Scientist: The binder covers a mostly helical surface of the target, an Hpt domain-containing protein, along with part of its C-terminal tail. It is a nanobody, and numbering runs sequentially along each chain.

Target: MNQNGKSSSDSVAIQLAELQESYILKLDQKLSEILNLWLSSKTSNHSKESMHKLYRAVHAVAGTSSILNITQVSRVCIEIQNILLPMTNGSSDEDQNIALLEDQFKKLDLVFKNRDFNPKPINLNN

Starting nanobody: EVQLVESGGGLVQPGGSLRLSCTASGMISSNGLMGWYRQAPGNQRELAATIISDGLPFYADSVKGRFTISRDKNTVYLQMNSLKPEDTAVYYCHLYFRTRSGGLYDYWGQGTQVTVSS

A model of the two together, with the target as the first chain:
Amino acid sequence: MNQNGKSSSDSVAIQLAELQESYILKLDQKLSEILNLWLSSKTSNHSKESMHKLYRAVHAVAGTSSILNITQVSRVCIEIQNILLPMTNGSSDEDQNIALLEDQFKKLDLVFKNRDFNPKPINLNN
Amino acid sequence: EVQLVESGGGLVQPGGSLRLSCTASGMISSNGLMGWYRQAPGNQRELAATIISDGLPFYADSVKGRFTISRDKNTVYLQMNSLKPEDTAVYYCHLYFRTRSGGLYDYWGQGTQVTVSS
């Protein structure tokens, strides 16, 4: 048994698994809010303000789910944020971007409905 | 290589306060957890508090309500209030992050002693 950085790495892995579980408990609410923001953006005709608010919510989930290895969520949220980012900067080609978002939000809705939140184990590359 | 520079430890009476800071330098992606683990003599390191880049904090139950973690880009702060003798430990800054290539890495600071004693 290594009692230096390896012992610290074992403790970190346990703590990261606990953080995964804690965050997964919050994902229902976070994904429901994102899906509601998407629906609201449709009624506002995808205004710049509504798309920015949606981007902030998606970006937060994309980052956290990525670092916590919740890959079914992170993959979709990363795709969504990449489509949204130029839209928040005033890009004017909205029809193509909206169609791409429709496809990705259908995927996110399936992840949410199926509770596909299974985290992958975290393996440090030290 | 990533370097973590910690400051703010010391000796304080029970009920006192300390503020720790840690700054990361080097090649760092935007995704990560940065925070503090602590180790009392004879014990394993345990998480005290950590925070992701978007500001979502996580706390050990033993410090909730007394410690507040905050982050400004590559610098993390731990405000420790209502300190107890049980908080006596070496506090290690810890960075856990994903590189652009997708690998997951962690790094540790040198540690700073916090001693709560009358």

Colleague: Everything we say about structures and binding comes from computational prediction, not measurement. Initially, the nanobody's framework lies against target Val12 and Gln15, CDR2 covers Leu19, Tyr23, Ala60 and Thr64, and CDR3 reaches Ile67 and the tail.

Scientist: Each design mutates the best nanobody so far, the parent sequence. What do F58Y, Y96H and D106E do?

Colleague: That design scores far below the parent sequence, with no reliable pose. In CDR3, Tyr96 originally lies against target Leu16, Ile67, Ile122 and Leu124, a greasy patch that may suit polar histidine poorly. The other mutations, beside target Leu19 and Asn126, could also contribute.

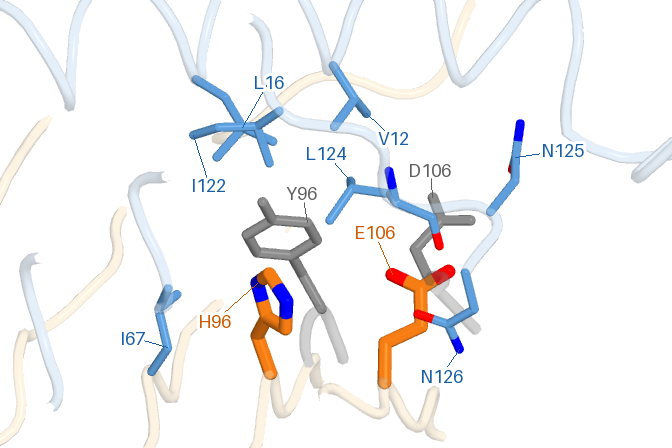
Y96H and D106E near target Leu16, Ile67 and Asn126, with old side chains gray, new ones orange and target residues blue. These views use one predicted model apiece and draw its polar contacts as dashes; the text goes by what most predictions agree on, which may be fewer bonds.

Scientist: And D54E, Y96D and G103Y?

Colleague: These are predicted to be strongly deleterious, and the binding mode is again uncertain. Burying aspartate in that hydrophobic patch would be costly, though its effect cannot be separated from the others.

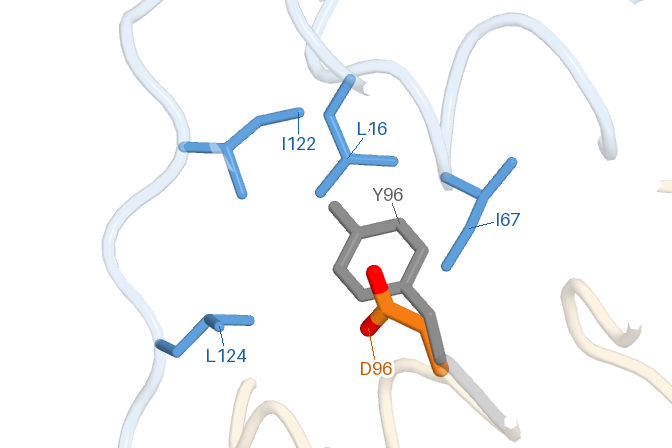
Y96D, overlaid on the parent pose, with target Leu16, Ile67, Ile122 and Leu124.

Scientist: What about I52L, S53P and Y96L?

Colleague: This design outperforms the parent sequence in silico and replaces it. In CDR2, Leu52 keeps isoleucine's contact with target Thr64 and adds Leu19 and Tyr23. Pro53 rests on Thr64 and Ile67, where serine had no stable contact. Leu96 gives up tyrosine's hydrogen bond and tail contacts but retains Leu16 and Ile67. Better nonpolar fit plausibly explains the joint gain.

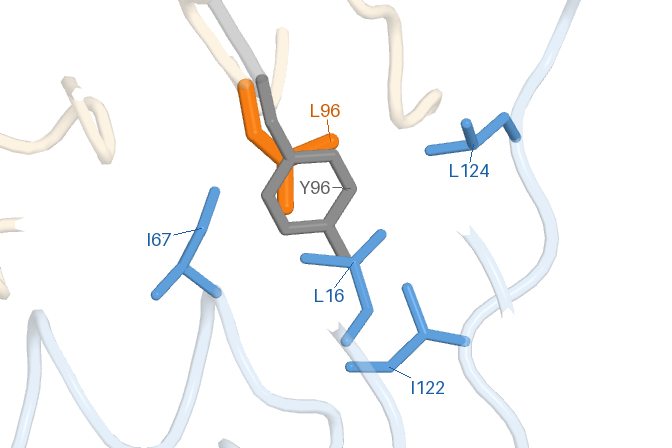
Y96L beside target Leu16, Ile67, Ile122 and Leu124.

Scientist: How do P53L and D54Y fare?

Colleague: They score below the parent sequence. Leu53 loses proline's contacts. Tyr54 lies against target His59, but the salt bridge from Asp54 to target Lys30 is gone. Several binder residues also leave target Leu19, suggesting that the loop sits differently.

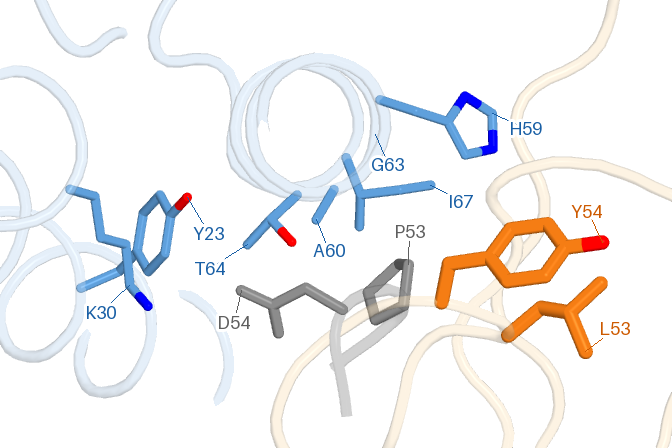
P53L and D54Y near target Lys30, His59, Thr64 and Ile67.

Scientist: What happens with S29V, L56F and L104A?

Colleague: The combination is predicted to be neutral, so the parent sequence stays. Position 29 remains off the interface, and Phe56 meets target Lys26 as leucine did. Ala104 loses contact with target Ile67 and Leu124 but keeps a backbone-to-backbone hydrogen bond with Asn125, which needs no large side chain.

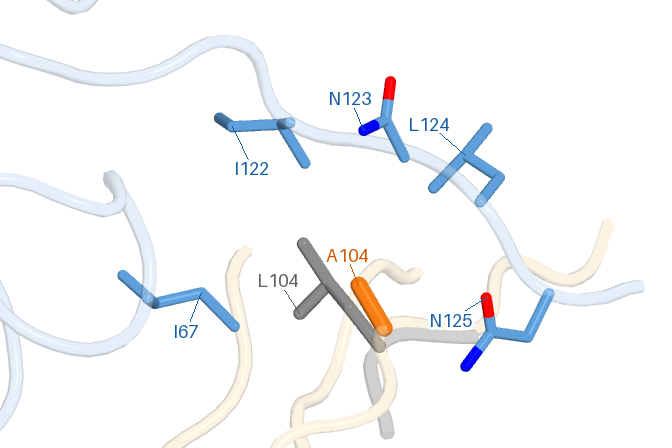
L104A with target Ile67, Leu124 and Asn125.

Scientist: And L33D with L52I?

Colleague: That pair underperforms severely in silico, yielding no dependable pose. Both original leucines touch target Leu19. Isoleucine at 52 was accommodated in the starting design, so I suspect the new CDR1 charge beside a hydrophobic residue.

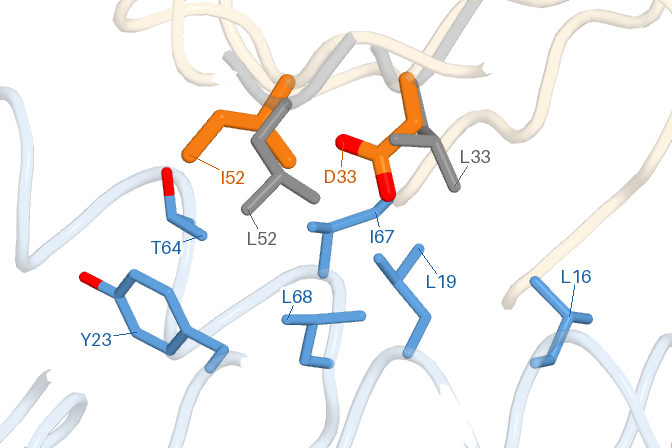
L33D and L52I, superimposed on the parent pose, near target Leu19, Tyr23 and Thr64.

Scientist: Suppose L56F and L104A come with S30E?

Colleague: The design scores about level with the parent sequence and is not kept. Glu30, like serine, finds no lasting partner here. Phe56 and Ala104 behave as before, again suggesting tolerance at those positions.

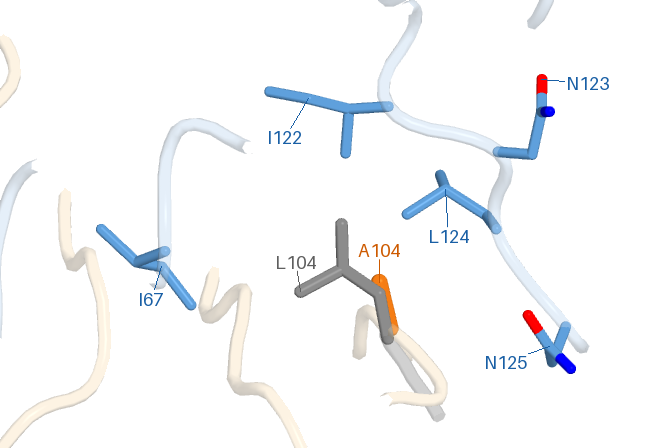
L104A alongside target Ile67, Leu124 and Asn125.

Scientist: What of P53D and Y105W?

Colleague: Together they are predicted to be deleterious. Trp105 extends tyrosine's contact with target Asn125 to Asn126, but neighbouring Leu104 loses a hydrogen bond. Asp53 also abandons target Thr64 and Ile67, which may outweigh the added tail contact.

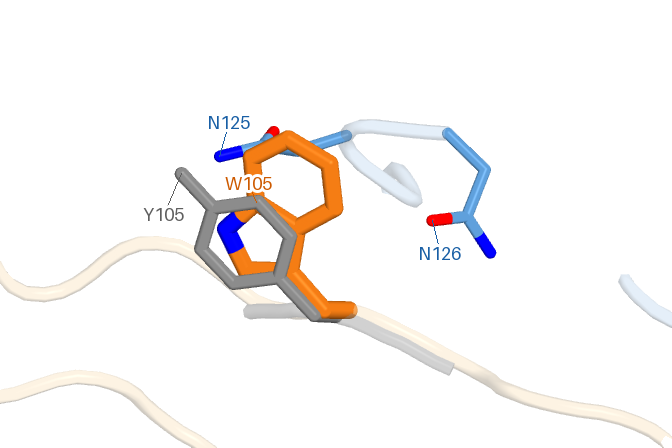
Y105W next to target Asn125 and Asn126.

Scientist: How about D54W, G103S and Y107Q?

Colleague: This design underperforms in silico. Trp54 touches target His59 and Ala60 but cannot form the salt bridge, and binder Leu33, Leu52 and Pro53 each lose some packing. A bulky ring may unsettle CDR2. Ser103 comes against target Asn125, while position 107 stays clear.

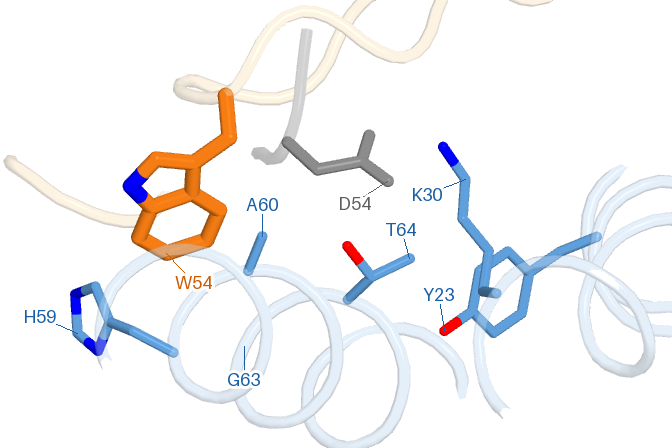
D54W among target Lys30, His59 and Ala60.

Scientist: And L52V with R98S?

Colleague: Their predicted effect is neutral, leaving the parent sequence in place. Valine keeps target Leu19 and Thr64 but loses Tyr23, which now hydrogen-bonds to binder Asp54. Ser98 gives up arginine's hydrogen bonds to target Ser66 and Asn69, so those seem dispensable, or are offset by new CDR2 contacts.

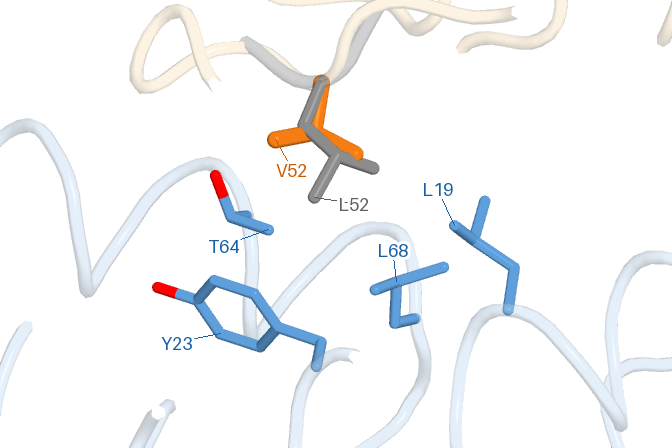
L52V with target Leu19, Tyr23 and Thr64.

Scientist: What do L52N, L56I and L104V do?

Colleague: They score below the parent sequence. Polar Asn52 retains only target Thr64, and Asp54 trades its salt bridge for hydrogen bonds. Ile56 adds contact with target Lys30, while Val104 keeps its backbone bonds but loses its packing. Since alanine was tolerated at 104, uncovering target Leu19 and breaking the salt bridge seem likelier causes.

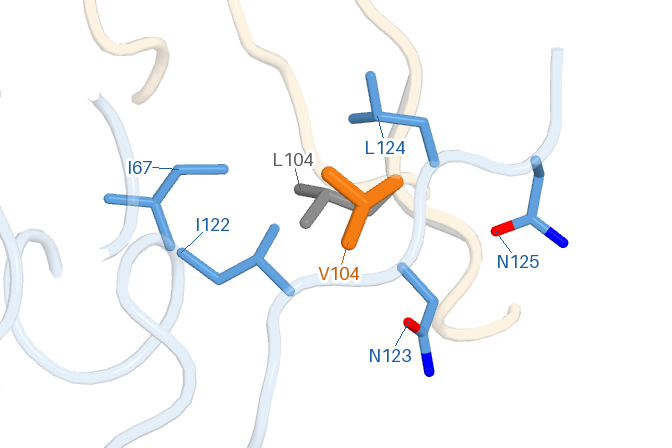
L104V near target Ile67, Leu124 and Asn125.

Scientist: What about P53Q, H94Y and D106K?

Colleague: The set is predicted to be deleterious. Gln53 touches target Gly63 instead of Thr64 and Ile67, and Tyr94 loses histidine's faint contact with Val12. Lys106 gains contacts with target Ser9 and Asn126, apparently without compensating.

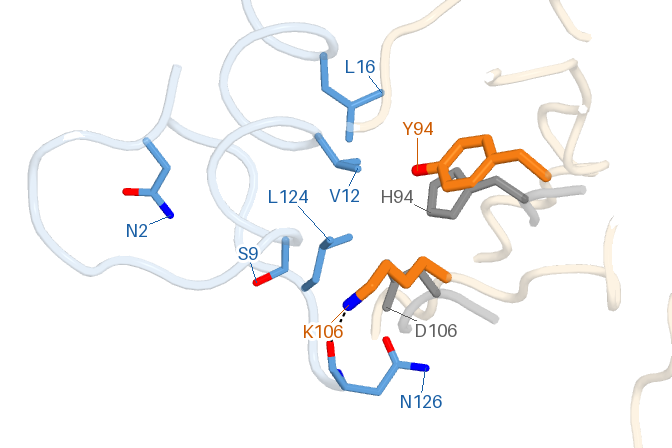
H94Y and D106K near target Ser9, Val12, Leu124 and Asn126.

Scientist: And S30E, G32A and G103E?

Colleague: This design scores above the parent sequence and takes its place. Glu30 now hydrogen-bonds to target His59, and binder Asn31 settles against Gly63. Neither Ala32 nor Glu103 steadily touches the target. S30E came without a gain earlier, so alanine may help by restricting CDR1's backbone, although nothing isolates that effect.

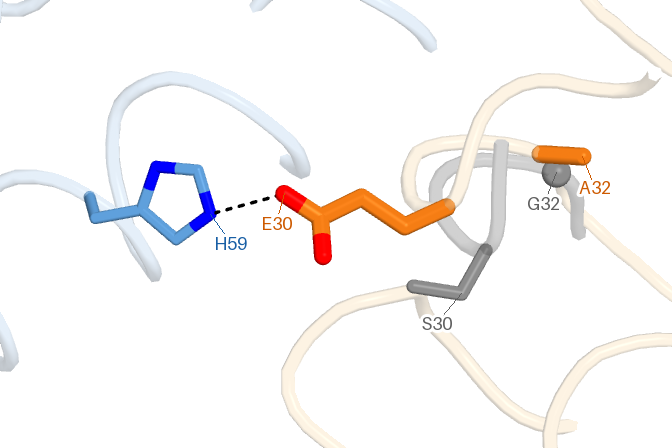
S30E and G32A with target His59.

Scientist: How does L56G with F97T turn out?

Colleague: The pair is predicted to be beneficial and is carried forward. Gly56 gives up contact with target Lys26, and Thr97 only grazes Ile67, as phenylalanine did. Elsewhere, binder Pro53 gains target Gly63, and Tyr37 packs against Gln15 as framework backbone bonds to it disappear. These contacts don't clearly explain the gain; glycine might ease the CDR2 turn.

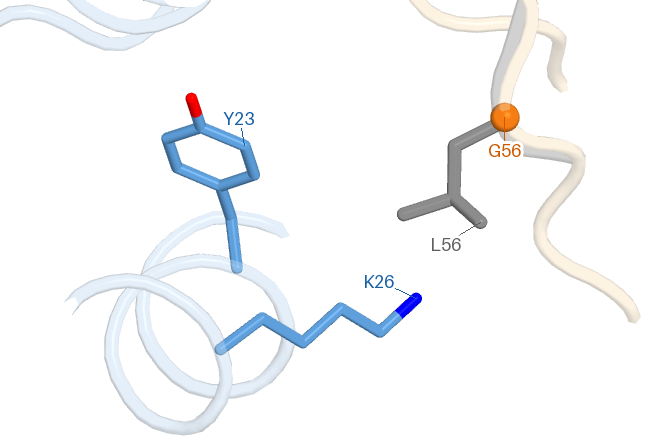
L56G beside target Tyr23 and Lys26.

Scientist: What happens with P53R, D54Y and R98P?

Colleague: That design scores far below the parent sequence. Arg53 loses proline's packing, Tyr54 exchanges the salt bridge for a hydrogen bond to target His59, and Pro98 drops the bonds to Ser66 and Asn69. Serine was tolerated at 98, which points toward the CDR2 mutations, though proline could also distort CDR3.

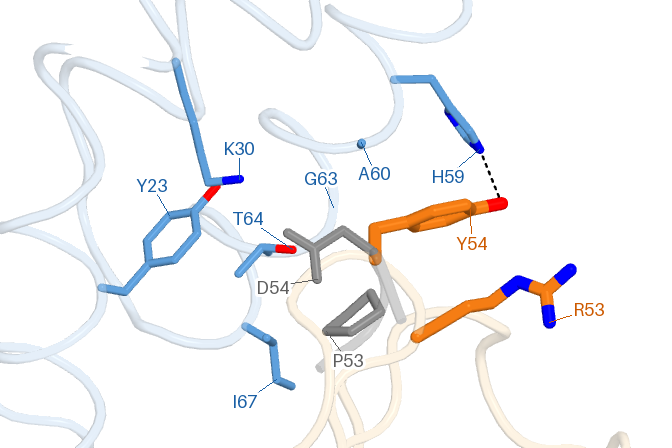
P53R and D54Y near target Lys30, His59, Thr64 and Ile67.

Scientist: And L52F, P53Q and D106E?

Colleague: These underperform in silico. Phe52 touches target Tyr23 instead of Leu19, and Gln53 moves to His59 and Ala60, leaving proline's site. Glu106 keeps aspartate's contact with target Leu124, so a displaced CDR2 seems the likelier cause.

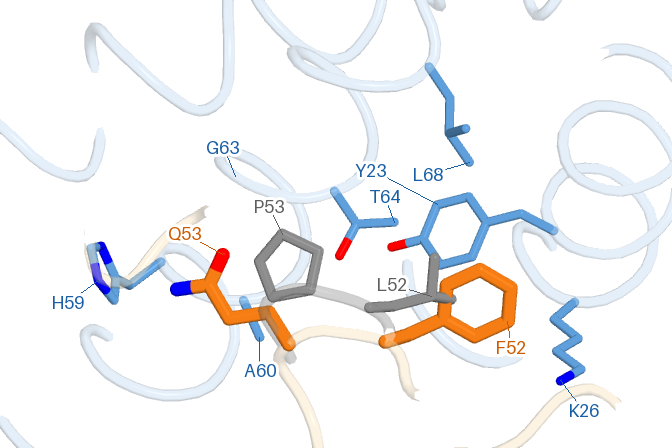
L52F and P53Q near target Tyr23, His59, Ala60 and Thr64.

Scientist: Which design is best overall?

Colleague: The one carrying S30E, G32A, I52L, S53P, L56G, Y96L, F97T and G103E. It scores far above the start, with a confidently predicted interface.

Final nanobody: EVQLVESGGGLVQPGGSLRLSCTASGMISENALMGWYRQAPGNQRELAATILPDGGPFYADSVKGRFTISRDKNTVYLQMNSLKPEDTAVYYCHLLTRTRSGELYDYWGQGTQVTVSS

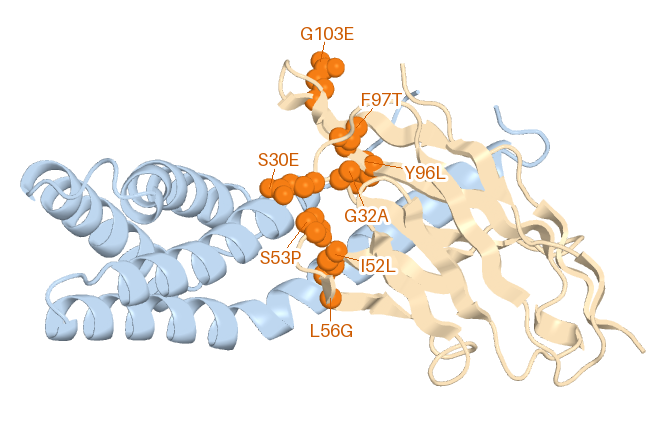
The final complex, with the target pale blue, the binder pale orange and side chains that differ from the start as orange spheres.

Scientist: So what does this target want from a binder?

Colleague: The predictions favor nonpolar cover for its hydrophobic residues: binder Leu33, Phe58 and leucine or valine at 52 over target Leu19, and Leu96 against Ile67 and the tail. They favor compact Pro53 against target Gly63, Thor64's neighbourhood and Ile67, with Asp54 paired to Lys30. Around this core, Glu30 can reach target His59 in the design with Ala32, framework Tyr37 and Trp108 cover Val12, and positions 56 and 104 tolerate small side chains.

They disfavor charge at 33, histidine or aspartate at 96, asparagine or phenylalanine at 52, aromatic rings at 54, and every tested replacement of Pro53. Because the mutations came in groups, each preference remains an inference.